# Exploring an antibody interface with a UPF0342 protein

The target is the UPF0342 protein FC27_GL000006 from Lactobacillaceae. Its site is mostly helical, mixing charged and amide side chains with a few hydrophobic ones.

Target sequence: MNIYDSANKLEQDLRASTEVSDLKLAFEAVKANDLAYKLFDKVQNEQFALQQKQMQGQEITDDDVEQMHKLTDQLQNFQEITNLMEKEKKVDSMMQELNKIISKPIAEIYQC

Starting antibody Fv: VH: EVTLKESGPALVKPTQTLTLTCTFSGFSKSIDTVVFGWIRQPPGKALEWLANIYSADDTKYNPSLKNRLTISKDTSKNQVVLTMTNMDPVDTATYYCARLENGAFDVWGQGTMVTVSS VL: DIQMTQSPSSLSASVGDRVTITCLASEDIDDGLAWYQQKPGKAPKLLIYAASYLESGVPSRFSGSGSGTDYTLTISSLQPEDFATYYCQQSFSSPWTFGGGTKVEIK

The two are predicted to dock like this:
Amino acid sequence: MNIYDSANKLEQDLRASTEVSDLKLAFEAVKANDLAYKLFDKVQNEQFALQQKQMQGQEITDDDVEQMHKLTDQLQNFQEITNLMEKEKKVDSMMQELNKIISKPIAEIYQC
Amino acid sequence: EVTLKESGPALVKPTQTLTLTCTFSGFSKSIDTVVFGWIRQPPGKALEWLANIYSADDTKYNPSLKNRLTISKDTSKNQVVLTMTNMDPVDTATYYCARLENGAFDVWGQGTMVTVSS
Amino acid sequence: DIQMTQSPSSLSASVGDRVTITCLASEDIDDGLAWYQQKPGKAPKLLIYAASYLESGVPSRFSGSGSGTDYTLTISSLQPEDFATYYCQQSFSSPWTFGGGTKVEIK
């Protein structure tokens, strides 16, 4: 059994996991609410715009911060989005734990 | 069918603390994820937003009320509780609880009239 | 704080008339606006959310339009049951604020 057969098995187990299944259902709920989906997309686009500004060496202004804060405050007014965020946290926690397991033999090489 | 009902005292003396309870029924989901707000209306005047509760630790208050408000959610009793300290005759109003969906209050209680008088 | 200026404060109209009510925000609220109807002695009822979305069960004669700072509620053909006070409300920025109301009286 090579390392890539094990990775494909892990991919299958992730696909069947409660955490990934819940995330998929949560995102479908966001997409089914046109207002929630528009807000989700708008937040992502604004985050991307600010990242481009930083990469170009431009300063993030107080107005930029205020506008982003106002936009992200609206996310909590949509139950589908807050539920999506909860499911994302659970998947992130699982992925962090998997990364610890996978990286352990490499990390042990550098320990004294 | 979702319903909300406010309950609390009809008469409060100045300086006392008002406690209002909103009881809801007909929800198919846990109220942990349901957002609620409180709104008041003085007689003959416009509506005034008081507070929203998004989760037990996630609340927003109208800053004009100078930290007089506390909102909490008791999911075991299907209740949202609003506490307002140091009541004054200008706080005389009908108090409503409401559910928030899509940035708007789509279901309202019938309201409870609170009179603040000596 | 975002102030919501609602006009007119009152109006009289006949059954069948087209009625428009306006709501002006002191700053851009990005369609974060709702319209409510309130009859005497009753709780408000949601008509329109997100500036233009009709709430379920609300008659199609009600519509919302506008953007930025300028928003309008339209009743295309006024009915006797539309006697009420109408409020706009912004939900873009805390604290959430309501307009002063528009009382619609039917002749």

All structures and outcomes here are computed predictions, with no measured affinity behind them. H: and L: mark the antibody's heavy and light chains, unprefixed residues belong to the target, and numbering is sequential along each chain. Each candidate is built on the best design so far and compared with it, and its mutations carry forward only if it ranks higher.

## H:E101T and L:F92E

Q: H:E101 in CDR-H3 grazes N77 and Q79, while L:F92 in CDR-L3 rests against K70 and Q74. What do threonine and glutamate do in their places?

A: The ranking hardly moves. L:E92 forms a salt bridge with K70, and H:T101 only brushes N77. The charge pair may simply compensate for the lost ring.

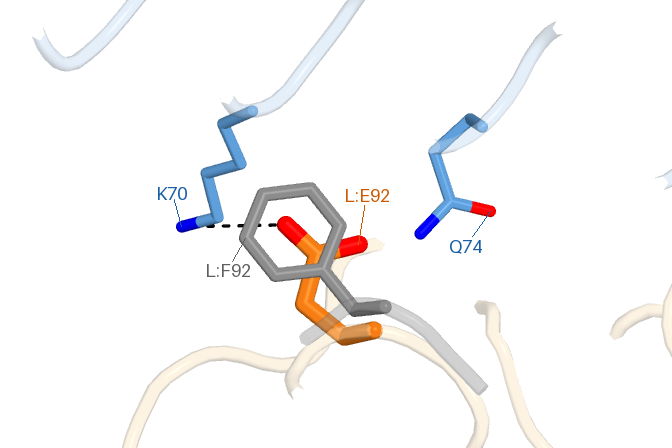
L:F92E near K70 and Q74, with the old side chain gray, the new one orange and target residues blue. Only one of the repeated predictions is pictured each time, with dashes for its possible hydrogen bonds; the text goes by what most predictions agree on, which may be fewer bonds.

## H:K60R and H:N102F

Q: H:K60 in CDR-H2 forms a salt bridge with D73. H:N102 in CDR-H3 hydrogen-bonds to N33 and touches L35 and F78. How do arginine and phenylalanine fare?

A: The candidate ranks far lower and cannot be placed reliably on the target. Arginine preserves the charge, so the bulky phenylalanine is the likelier cause, though neither mutation is isolated.

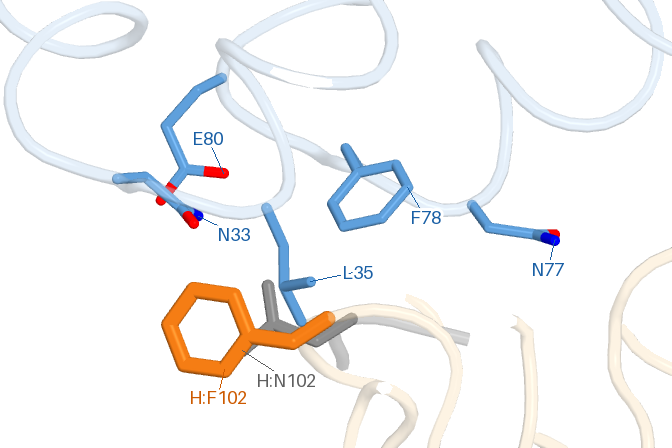
H:N102F with N33, L35 and F78.

## L:G32W

Q: L:G32 in CDR-L1 has no lasting target contact. What happens when it becomes tryptophan?

A: This candidate outperforms the start in silico and becomes the best design so far. The indole lies against L35, L39, Q74 and F78, probably covering a largely hydrophobic patch that glycine cannot reach. Backbone hydrogen bonds appear between H:G103 and N77 and between L:S91 and Q74, while the H:K60 salt bridge is lost.

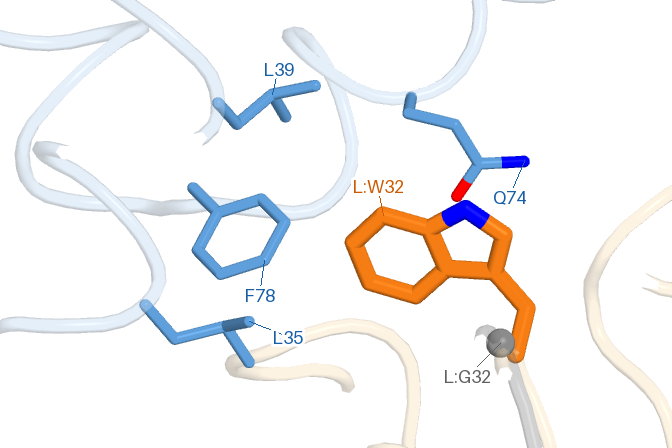
L:G32W with L35, L39, Q74 and F78.

## H:G103T and L:F92Y

Q: H:G103 in CDR-H3 bonds backbone to backbone with N77. L:F92 touches K70 and has a backbone hydrogen bond with Q74. Do threonine and tyrosine make a difference?

A: The result is roughly a tie. H:T103 keeps its bond and adds packing against N77 and F78, while L:Y92 retains only the K70 contact. Gain and loss may cancel.

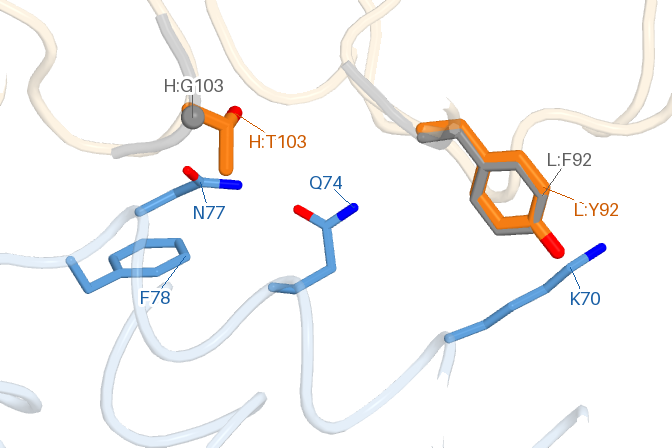
H:G103T and L:F92Y with K70, Q74, N77 and F78.

## H:K60L and L:W96L

Q: H:K60 now only skims D73 and Q76, and L:W96 in CDR-L3 leans on N77. What if both become leucine?

A: The pair ranks lower. H:L60 meets Q76, but L:L96 has no consistent contact, and H:Y54 trades Q76 and N77 for T82 and E86. Removing the large ring may loosen the fit around N77, although either mutation could be responsible.

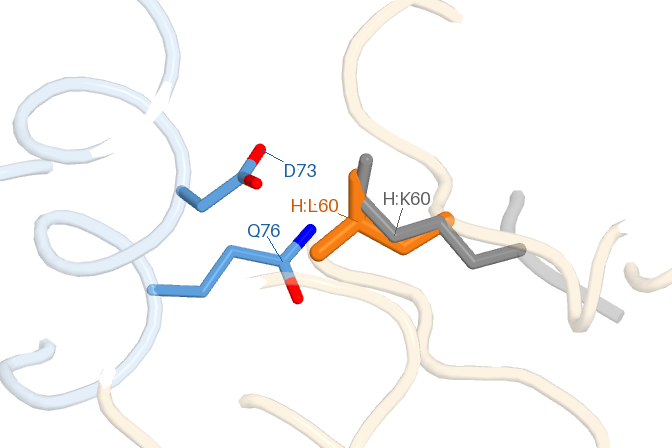
H:K60L with D73 and Q76.

## H:Y54F and H:D58L

Q: In CDR-H2, H:Y54 sits against Q76 and hydrogen-bonds to N77, while H:D58 just reaches Q76. How do phenylalanine and leucine compare?

A: They underperform in silico. H:F54 contacts T82 instead, H:L58 finds no regular partner, and L:W96 loses N77. The missing tyrosine hydroxyl is a plausible cause, but its effect is not separated from the leucine's.

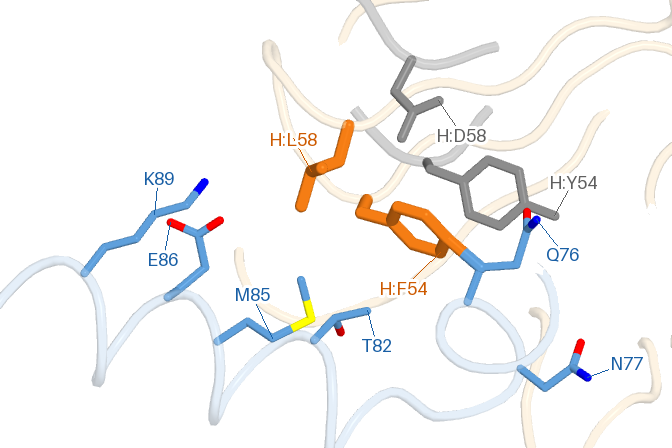
H:Y54F and H:D58L with Q76, N77 and T82.

## H:Y54R

Q: Arginine can also donate hydrogen bonds. What follows when it replaces H:Y54 beside Q76 and N77?

A: The candidate ranks lower. H:R54 touches T82 and forms a salt bridge with E86, leaving N77, and light-chain contacts with D34, L39 and Q74 lapse. Both replacements abandon tyrosine's partners, suggesting that its ring and hydroxyl work together.

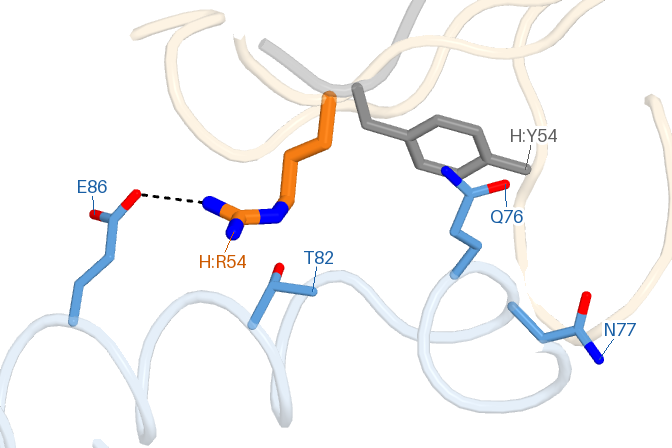
H:Y54R with Q76, N77, T82 and E86.

## H:E101D and L:W32F

Q: H:E101 touches Q79 and bonds to its backbone, close to the similarly charged E80. L:W32 covers L35, L39, Q74 and F78. What comes of shrinking them to aspartate and phenylalanine?

A: The ranking stays about level. H:D101 behaves like glutamate, L:F32 keeps only Q74, and H:K60 regains its salt bridge with D73. That bridge might offset the lost packing, but the contacts do not clearly explain the tie.

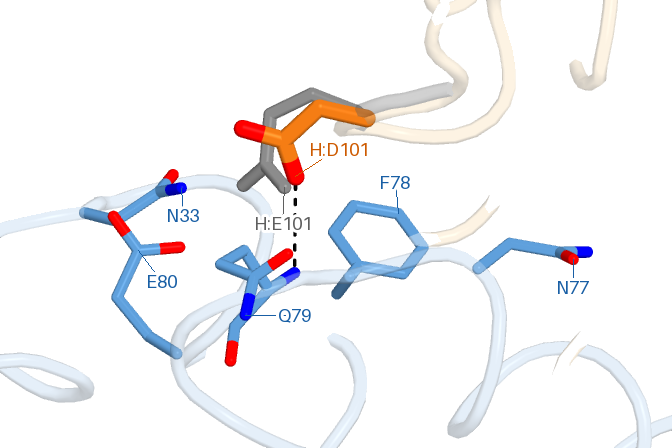
H:E101D with Q79 and E80.

## L:S91D

Q: L:S91 in CDR-L3 has a backbone hydrogen bond with Q74. What does aspartate do here?

A: It underperforms by a wide margin in silico. H:K60 and L:E27 gain salt bridges, but L:D91 merely grazes Q74 and N77, and L:W32 loses L39. A carboxylate without a partner probably sheds water at a cost it cannot recover.

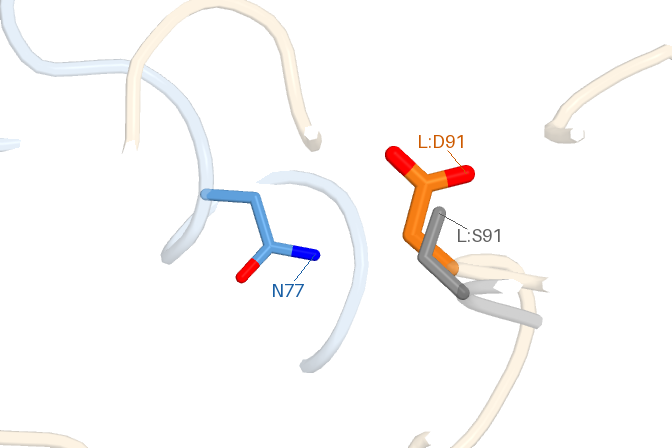
L:S91D with N77.

## H:N102V

Q: H:N102 hydrogen-bonds to N33, pairs its backbone with that of N77 and rests on F78. How does valine, of similar size, compare?

A: Valine ranks far lower, and no dependable binding arrangement emerges. Its branched, nonpolar side chain cannot bond to N33 and may also distort the loop.

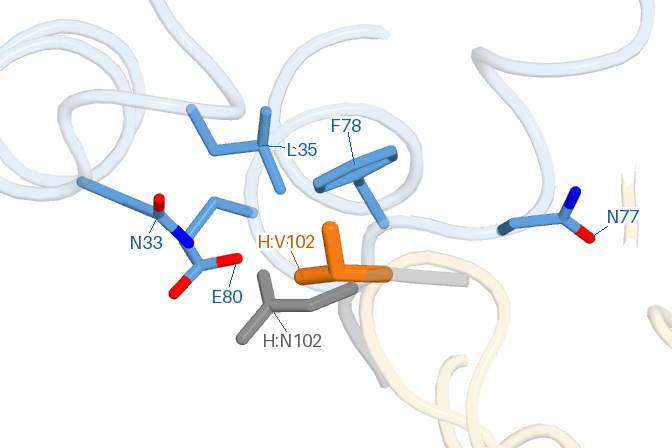
H:N102V, laid onto the earlier design's pose, with N33, N77 and F78.

## L:S91N

Q: Suppose L:S91, with its backbone bond to Q74, becomes the neutral asparagine. Where does that rank?

A: It ranks lower than the best design so far. The backbone bond now goes to N77 instead of Q74. Taken with the aspartate result, this suggests that extra bulk is unwelcome here and that charge adds to the cost.

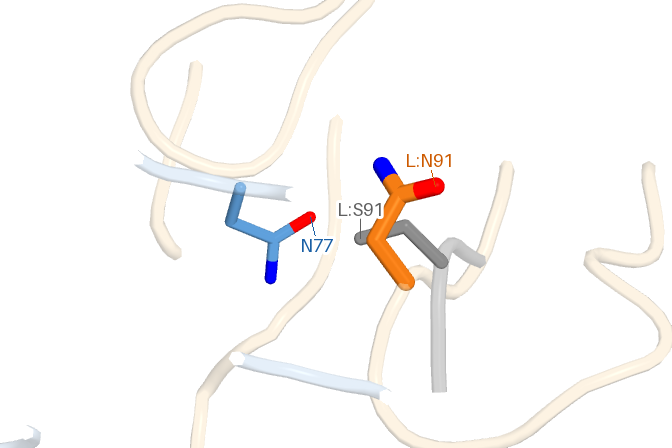
L:S91N with N77.

## H:N102L and L:F92M

Q: H:N102 engages N33, N77 and F78, and L:F92 meets K70 and Q74. What is the effect of leucine and methionine?

A: The candidate underperforms heavily in silico, and its position on the target is uncertain. Leucine resembles asparagine in shape but lacks the amide, making it the likelier cause, though methionine may contribute.

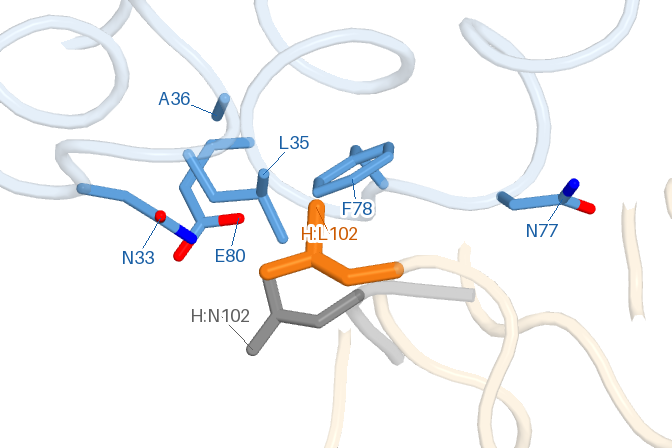
H:N102L, laid onto the earlier design's pose, with N33, N77 and F78.

## H:N102I

Q: What if isoleucine alone takes the place of H:N102 among N33, N77 and F78?

A: It ranks far lower, again without a trustworthy model of the complex. Hydrophobic residues of different shapes share this outcome, which points to a need for polarity.

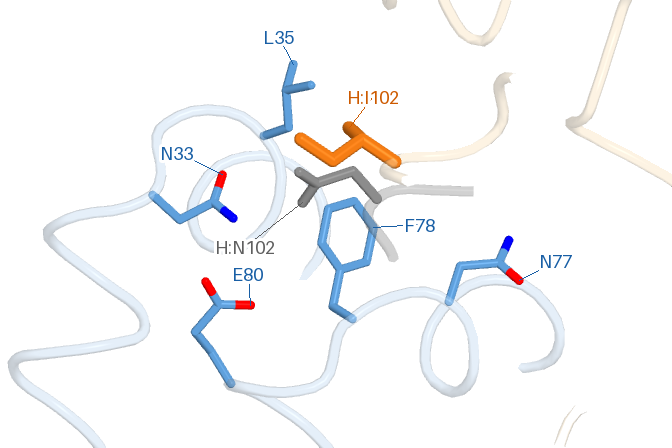
H:N102I with N33, N77 and F78.

## H:T33D and H:N102D

Q: H:T33 in CDR-H1 lightly contacts Q79, T82 and E86, while H:N102 holds N33, N77 and F78. What happens with aspartate at both?

A: The candidate ranks lower. H:D102 preserves asparagine's contacts, consistent with a polar preference, but lies near E80, and H:D33 lies near E86. Repulsion between like charges at either position could explain the drop.

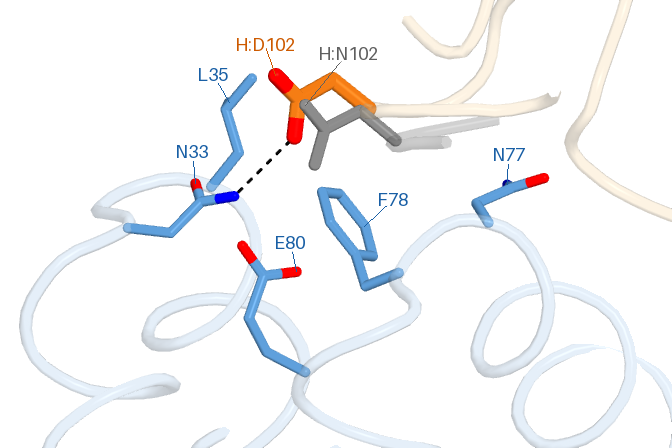
H:N102D with N33, N77, F78 and E80.

## H:I31V and H:G103A

Q: H:I31 in CDR-H1 has no persistent target contact, and H:G103 bonds to the backbone of N77. How do valine and alanine fare?

A: Together they rank higher, and both are kept. H:A103 retains the backbone bond and adds packing against N77, H:V31 still lacks a regular partner, and H:T33 gains a hydrogen bond to Q79. Alanine may fill a small gap and steady the loop. However, threonine also added packing in a candidate that only tied, and valine could help indirectly.

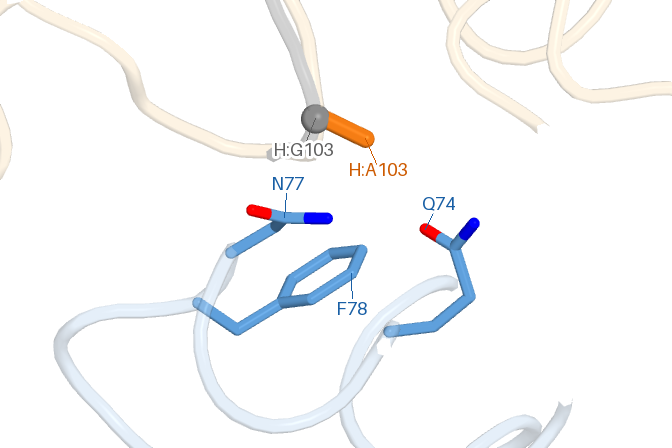
H:G103A with Q74, N77 and F78.

## What this target wants

The best design overall carries L:G32W, H:I31V and H:G103A. It ranks far higher than the start, and its interface is predicted with moderate confidence.

Final design: VH: EVTLKESGPALVKPTQTLTLTCTFSGFSKSVDTVVFGWIRQPPGKALEWLANIYSADDTKYNPSLKNRLTISKDTSKNQVVLTMTNMDPVDTATYYCARLENAAFDVWGQGTMVTVSS VL: DIQMTQSPSSLSASVGDRVTITCLASEDIDDWLAWYQQKPGKAPKLLIYAASYLESGVPSRFSGSGSGTDYTLTISSLQPEDFATYYCQQSFSSPWTFGGGTKVEIK

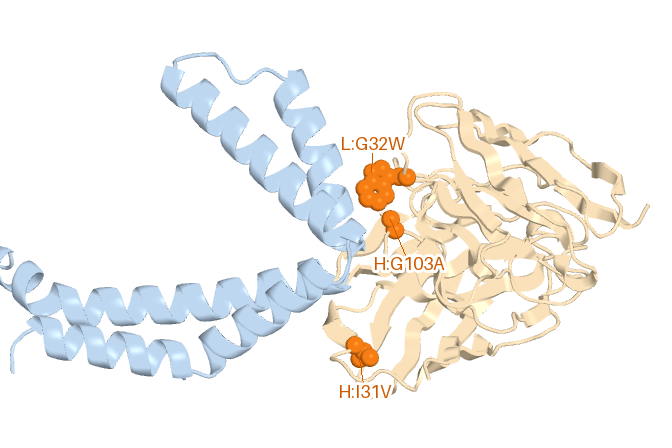
The final complex, with the target pale blue, the binder pale orange and the side chains that differ from the start as orange spheres.

The predictions favor a binder that surrounds N77, with a hydrogen bond from tyrosine H:Y54, packing from H:L100 and L:W96, and backbone bonds from H:N102 and H:A103. They prefer a neutral amide at H:102, where it reaches N33, and small residues at H:103 and L:91, although the evidence for alanine comes from a paired change.

On the hydrophobic patch of L35, L39 and F78, they favor an aromatic residue at L:32. Tryptophan helps on its own, and phenylalanine holds level alongside H:E101D. L:Y49, L:A50 and L:Y53 add cover over L35, while L:D30 pairs with K42 and H:T33 bonds to Q79. H:101 and L:92 appear more tolerant of change.

The predictions argue against hydrophobic residues at H:102, aspartate or asparagine at L:91 and, less certainly, new acids near E80 or E86. They also discourage giving up contacts around N77 in exchange for a salt bridge elsewhere.